Client: The target is the YjbR protein from Actinomycetes.

Target sequence: MPGGVGPSVDRVFWSVGRRVLAMYPGDEEGRMLRSPGLTTSGRFYAFATATDLVVKLPSVRVHELVHSGRGLSCAPRPGRPMKEWVRIPSPEEESCLSYLLEARTFVSAVAGNRRG

Starting nanobody sequence: ELQLVESGGGLVQAGGSLTVSCAASGFTVGINYMGWSRQAPGKERELVAGIIPETITDYADTVKGRFTISRDNAKNTLYLQMNSLKPEDTAMYYCARLNLPSGRTLTPDYWGQGTQVTVSG

Predicted starting complex, target first:
Amino acid sequence: MPGGVGPSVDRVFWSVGRRVLAMYPGDEEGRMLRSPGLTTSGRFYAFATATDLVVKLPSVRVHELVHSGRGLSCAPRPGRPMKEWVRIPSPEEESCLSYLLEARTFVSAVAGNRRG
Amino acid sequence: ELQLVESGGGLVQAGGSLTVSCAASGFTVGINYMGWSRQAPGKERELVAGIIPETITDYADTVKGRFTISRDNAKNTLYLQMNSLKPEDTAMYYCARLNLPSGRTLTPDYWGQGTQVTVSG
């Protein structure tokens, strides 16, 4: 067992992600270059990095998570935090599942509202 | 008509930096998966950086930490900032539109003509 650290986010993501895919057979695993992710109707709602689960959530929810310290701002460009993406460091399996389902629900609802 | 036009390539010394850009017309960069591929002499093209409409980015291991993809939606333009350049980064760099085949990795389906980046050591 690696000393001083828990399981990598990749391992938790793989374990939990397969459960989500079983719940929603129309969802798919995808990959950007090396980051695994989950999609619904061709749209990504989650990615795993080496240290964080990265999920798309409503902006109010992102704000809550960042202010409570449960999440970190997702800012691929410094000083430009994303309103609807948040980083969740080292999530436990059950919280990972909860975040994935939240994100899937949000992205499904947003996709249904957009025409095109 | 759909066009991707790369610019900004050139000769740079190892350890140096360079930014290449890509002007797109005929489609909207901000709502497409976009990326940068490169092709070194005698090698196959490889995707080195990608960006999705929600602005999440990812990189090939060989460039991660050194390259940064970004875009300006108002200018319909894609950028690749390359820092700490190595001779191995010498290649023709292509702006690409990407798609996501079911269960697969983001894959280019359209490219520009490319811009040459040459890193001398």

Consultant: Every structure and every effect on binding discussed here is computed, not measured in an experiment.

Client: Numbering sequentially along each chain, what does D58I in the nanobody's CDR2 do?

Consultant: It greatly reduces predicted binding. D58 lies against target M32 and L33 and hydrogen bonds to S35 and the backbone from L33 to S35. Isoleucine's side chain cannot form those bonds, which may contribute, but the variant has no reliably modelled complex to inspect. The starting design remains the parent sequence.

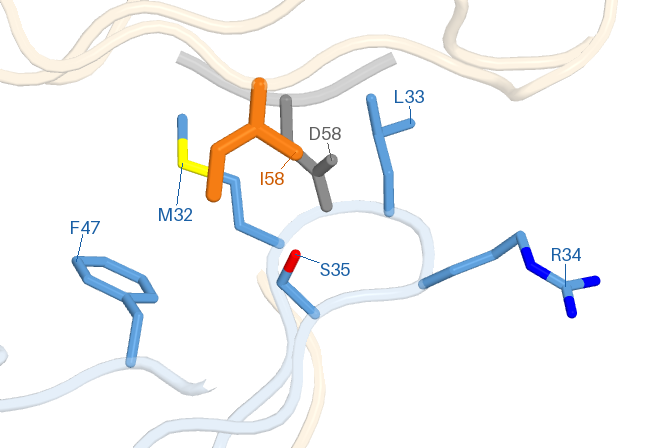
D58I beside target M32, L33, R34, S35 and F47, with the old side chain gray, the new one orange and target residues blue. Here and below, any dashes link polar atoms that lie close in one sampled model; some don't hold up in repeat predictions, and the text doesn't count them.

Client: What about T57S, next door?

Consultant: Predicted binding is essentially unchanged. T57 only grazes target M32 and P76, and serine keeps a faint contact with M32. Threonine's extra methyl group seems to add little here. The parent sequence keeps T57.

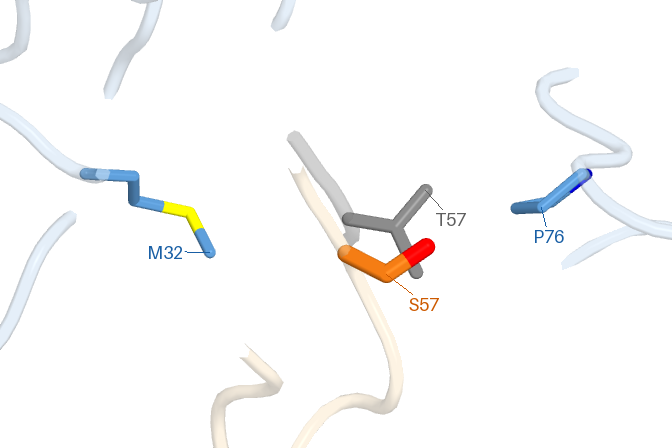
T57S with target M32 and P76.

Client: And T57W at the same position?

Consultant: That reduces predicted binding. The variant cannot be placed on the target with confidence, so its contacts are unknown. Since threonine and serine perform alike, a plausible reading is that this edge of the interface accepts small side chains more readily than a bulky indole.

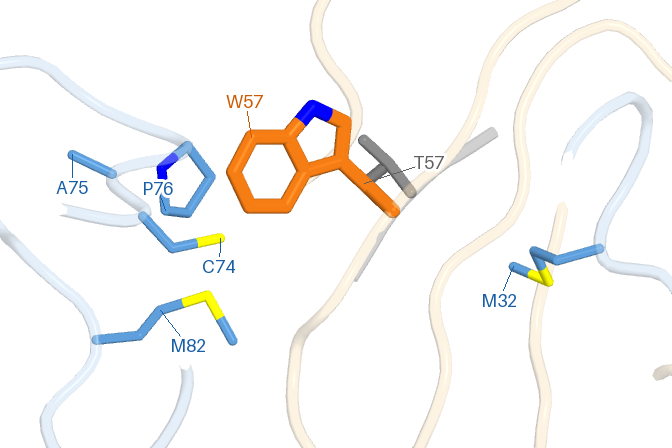
T57W with target M32, C74, A75, P76 and M82.

Client: How does D58F fare?

Consultant: Predicted binding improves, and D58F enters the parent sequence. The ring gives up aspartate's hydrogen bonds and rests against target M32, S35 and F47. Elsewhere, binder L98 gains contact with target M32 as binder I52 loses it. Binder Y33 also loses its bond to target G42, and binder E54 its packing against target K56. Aromatic packing beside methionine and phenylalanine may outweigh these losses. Given D58I, hydrophobicity alone does not seem enough.

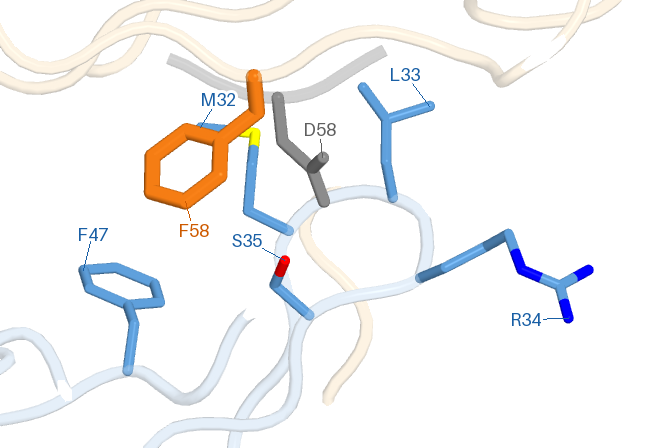
D58F with target M32, L33, R34, S35 and F47.

Client: What happens with F58Y?

Consultant: Predicted binding is sharply reduced, and no dependable binding arrangement emerges. Tyrosine adds only a hydroxyl to the ring that sits against target M32, S35 and F47. That group may lack room, or be buried without a hydrogen bonding partner. F58 stays.

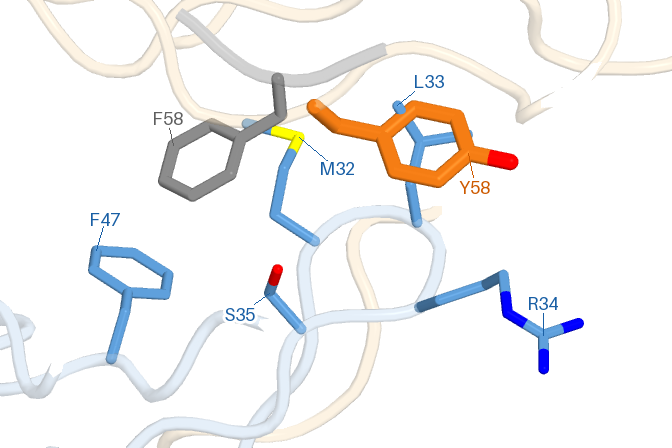
F58Y laid onto the parent sequence's pose, with target M32, L33, R34, S35 and F47.

Client: What does E54D, also in CDR2, do?

Consultant: It improves predicted binding and is carried forward. In the parent sequence, E54 touches target W85 but sits near target E84, another negative charge. The shorter aspartate keeps the W85 contact and forms a salt bridge with target K56, so the gain probably comes from exchanging repulsion for attraction. Hydrogen bonds also return between binder Y33 and the target G42 backbone, and between binder S102 and target E28.

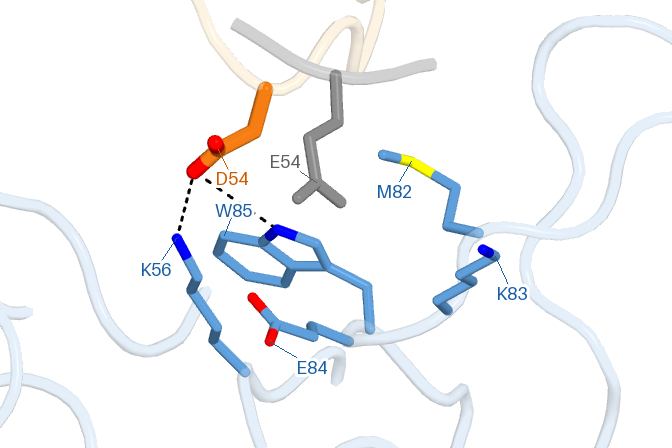
E54D with target K56, M82, K83, E84 and W85.

Client: Over in CDR3, what about L106K?

Consultant: Predicted binding is heavily reduced. L106 nestles against target M32 and F44 while its backbone hydrogen bonds to that of target R31. The lysine variant yields no trustworthy model of the complex, but placing a charge against those two nonpolar side chains is likely to be costly. L106 is kept.

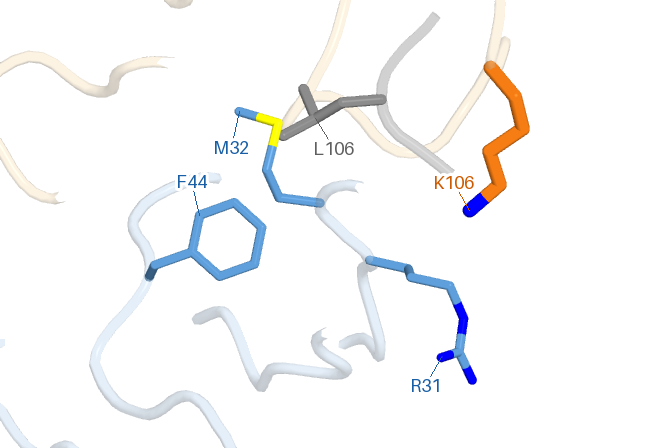
L106K laid onto the parent sequence's pose, with target R31, M32 and F44.

Client: And T55G, back in CDR2?

Consultant: Predicted binding is greatly improved, so G55 joins F58 and D54 in the parent sequence. The contacts do not explain it: threonine and glycine both merely brush target P76 and M82. Glycine allows backbone angles that threonine disfavors and might ease the CDR2 turn, but that is conjecture.

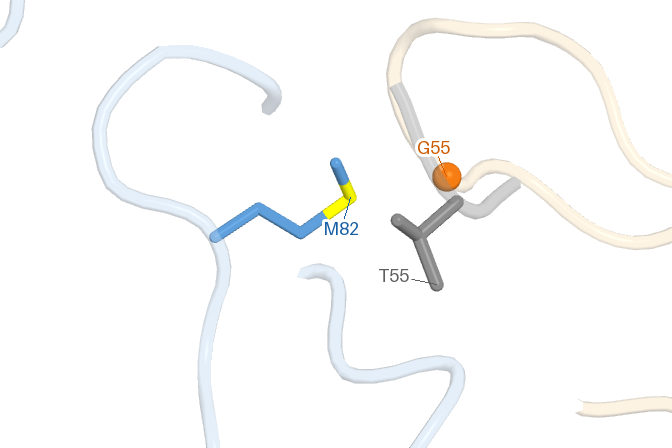
T55G with target M82.

Client: How does F58L compare with that parent sequence?

Consultant: It brings a large reduction in predicted binding. Leucine reaches the same target residues, M32, S35 and F47, but the surrounding packing shifts: binder I52 gains target M32, binder I56 gains target F47, and binder L98 loses M32. Phenylalanine's flat, unsubstituted ring probably fills this space better than a branched aliphatic chain, even with the same partners.

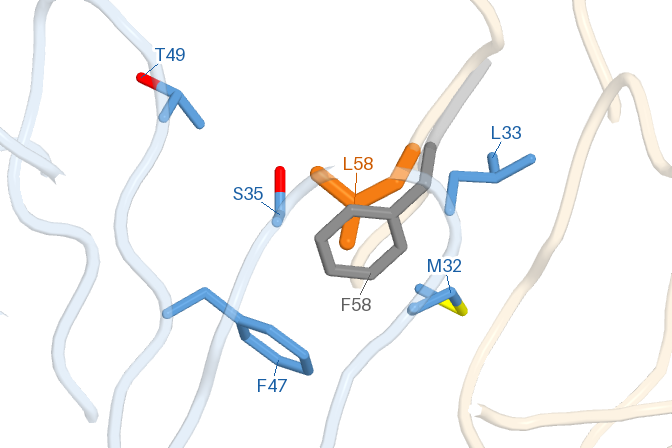
F58L with target M32, L33, S35, F47 and T49.

Client: What about T105E in CDR3?

Consultant: Predicted binding is reduced. Both threonine and glutamate lie against target R31. An acid beside an arginine might look attractive, but no salt bridge appears in the model. Glutamate may pay for shedding water without getting a good charge pairing in return.

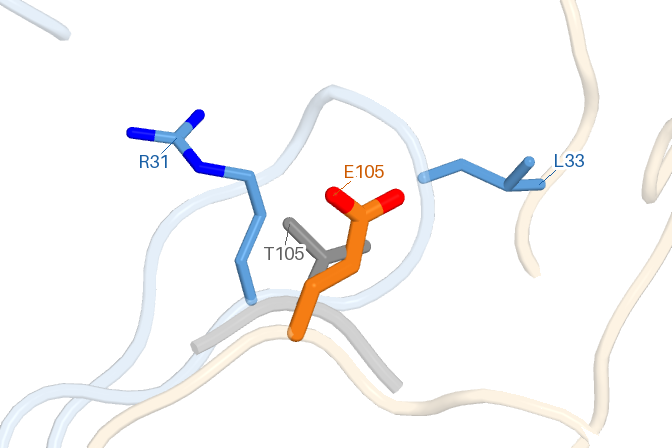
T105E with target R31 and L33.

Client: What comes of L98I in the same loop?

Consultant: This change strongly reduces predicted binding. Either isomer touches target M32, but with isoleucine, binder I52 loses its packing against target W85. Moving the branch closer to the backbone may alter how the nanobody seats, with effects reaching CDR2. L98 is retained.

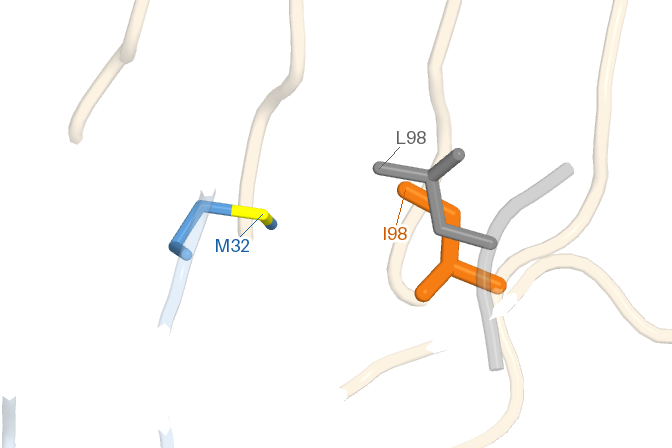
L98I with target M32.

Client: And T105Y?

Consultant: The variant shows reduced predicted binding. Tyrosine rests on target R31 as threonine does, and its larger surface adds no new partner. Taken with T105E, this suggests that compact threonine suits the position better than a longer side chain, though the contacts do not show why.

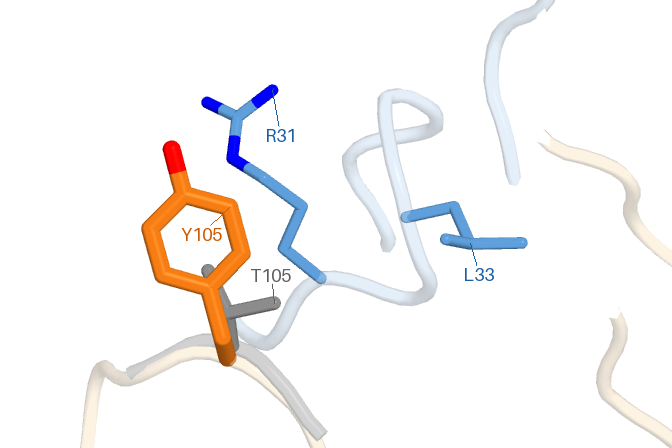
T105Y with target R31 and L33.

Client: What is the effect of R104K in CDR3?

Consultant: Predicted binding stays about the same. This position hydrogen bonds through its backbone to the backbone of target R31, and lysine preserves both that bond and the positive charge. A main chain interaction plausibly tolerates such a conservative swap. The parent sequence keeps R104.

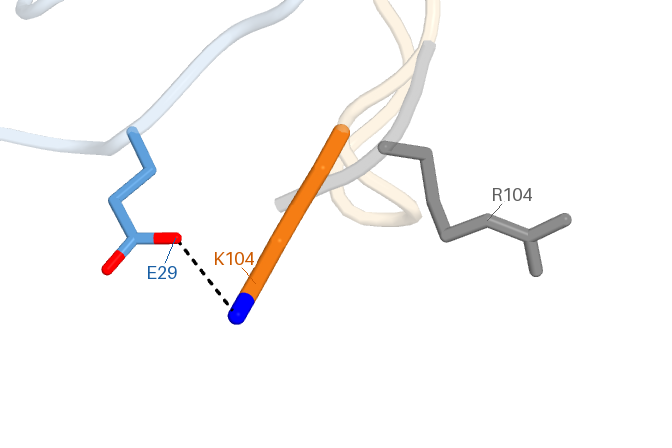
R104K with target E29.

Client: How does L106Y turn out?

Consultant: It reduces predicted binding. Tyrosine preserves the backbone bond to target R31 and still lies against target M32 and F44. Around it, binder L100 loses contact with target F44, while binder Y33 picks up target M32. The larger ring may displace its neighbours from a patch that leucine shares comfortably. The penalty is milder than for lysine, consistent with a preference for nonpolar groups here.

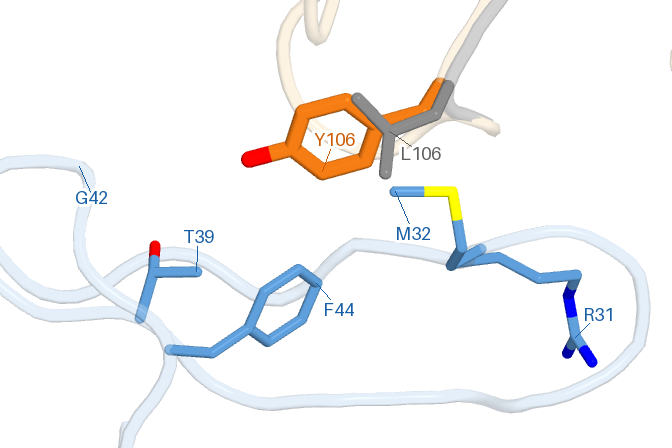
L106Y with target R31, M32, T39, G42 and F44.

Client: What does I56Y do in CDR2?

Consultant: Predicted binding is reduced by a wide margin. I56 sits against target M82 and W85, and tyrosine keeps both while also reaching target M32, F47, V54, C74 and P76. However, binder I52 trades target F47 for M32, and binder F58 trades target S35 and F47 for L33. The new ring appears to compete for space those residues already use well, so touching more of the target need not make a better interface.

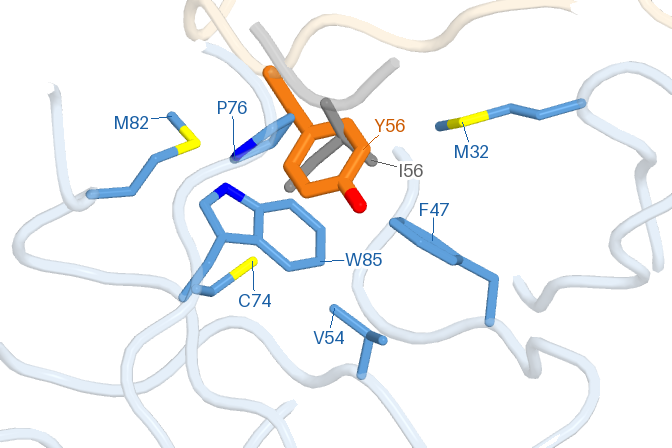
I56Y with target M32, F47, V54, C74, P76, M82 and W85.

Client: And Y33N in CDR1?

Consultant: That leaves predicted binding roughly unchanged. Y33 hydrogen bonds to the target G42 backbone and leans on target F44, whereas asparagine loses the bond and hardly reaches F44. Binder I52 gains contact with F44 as binder L100 loses it. Repacking may compensate, or the tyrosine may contribute less than its contacts suggest. Y33 stays in the parent sequence.

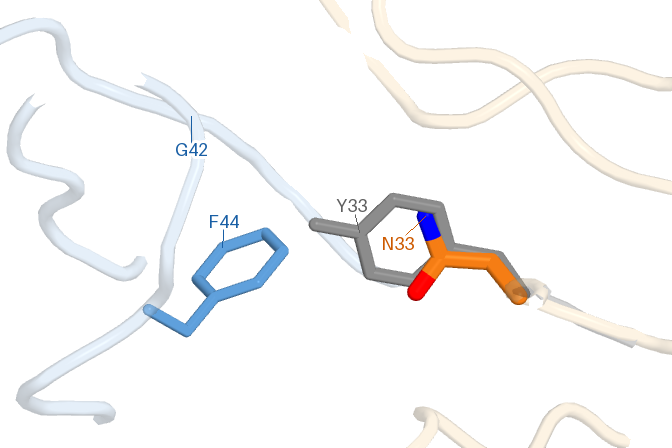
Y33N with target G42 and F44.

Client: What happens with G50W in CDR2?

Consultant: Predicted binding is greatly reduced. G50 makes only glancing contact with target M32 and L33, and the placement of the tryptophan variant is too uncertain to interpret. Glycine may be leaving room for those target residues to approach, in which case an indole would obstruct them.

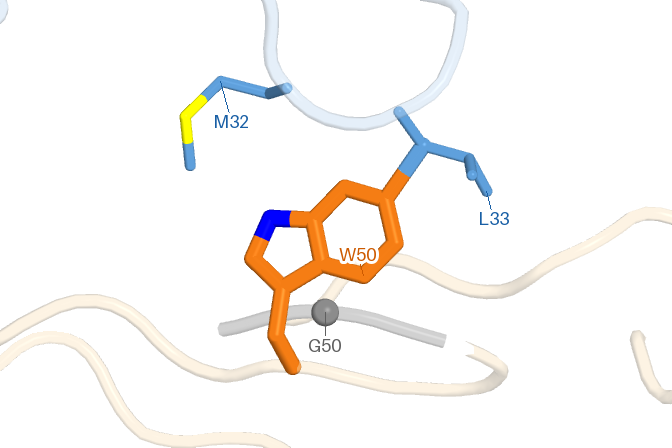
G50W with target M32 and L33.

Client: How does D54Y fare?

Consultant: A large reduction in predicted binding follows. In the parent sequence, D54 forms a salt bridge with target K56 and both touches and hydrogen bonds to target W85. Tyrosine only lies against K56, with no charge pairing and no W85 contact. Losing those interactions probably accounts for the drop.

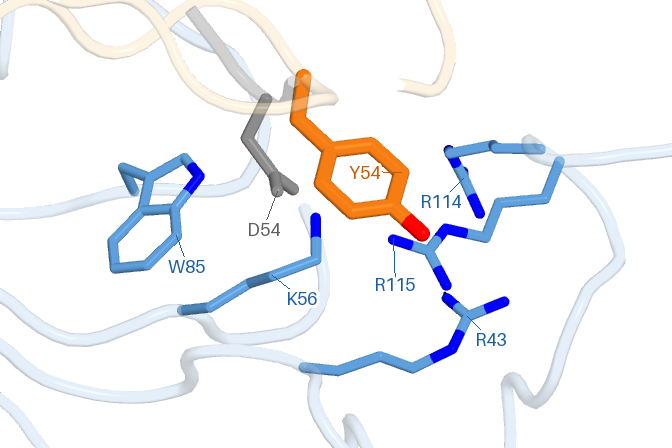
D54Y with target R43, K56, W85, R114 and R115.

Client: Which design is best overall?

Consultant: The one carrying E54D/T55G/D58F, all in CDR2. Its predicted binding is greatly improved over the starting design, and its interface is modelled with confidence.

Final nanobody sequence: ELQLVESGGGLVQAGGSLTVSCAASGFTVGINYMGWSRQAPGKERELVAGIIPDGITFYADTVKGRFTISRDNAKNTLYLQMNSLKPEDTAMYYCARLNLPSGRTLTPDYWGQGTQVTVSG

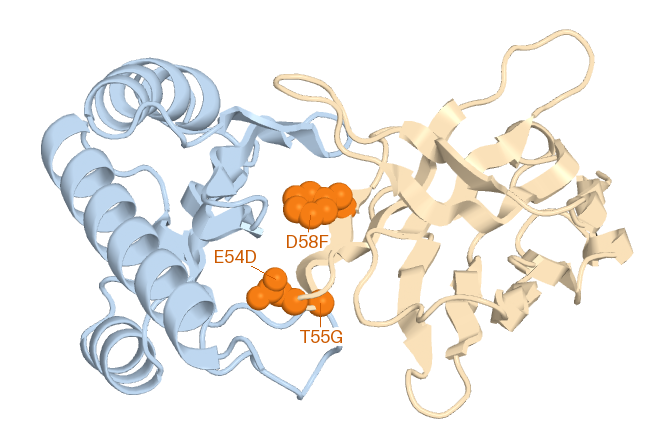
The whole final complex, with the target pale blue, the binder pale orange and the E54D/T55G/D58F changes as orange spheres.

Client: So what does this target want from a binder?

Consultant: The predictions favor closely fitted nonpolar packing over target M32, F44, F47 and W85, bordered by polar contacts. In the binder's CDR2, that means phenylalanine at 58 against target M32 and F47, with I52 and I56 against target W85. Position 54 does best with a short acid that pairs with target K56, and position 55 prefers glycine to threonine for reasons the contacts leave open.

In CDR3, the predictions favor leucine at 98 and 106, both against target M32, and compact threonine at 105. The backbone at 104 and 106 hydrogen bonds to target R31. There is some latitude, since Y33N, T57S and R104K each make little difference.

The changes to avoid are bulky aromatics at binder positions 50, 54, 56, 57 and 105, glutamate at 105, and lysine or tyrosine at 106. Even similar side chains are not interchangeable around target M32, where F58Y, F58L and L98I all greatly reduce predicted binding.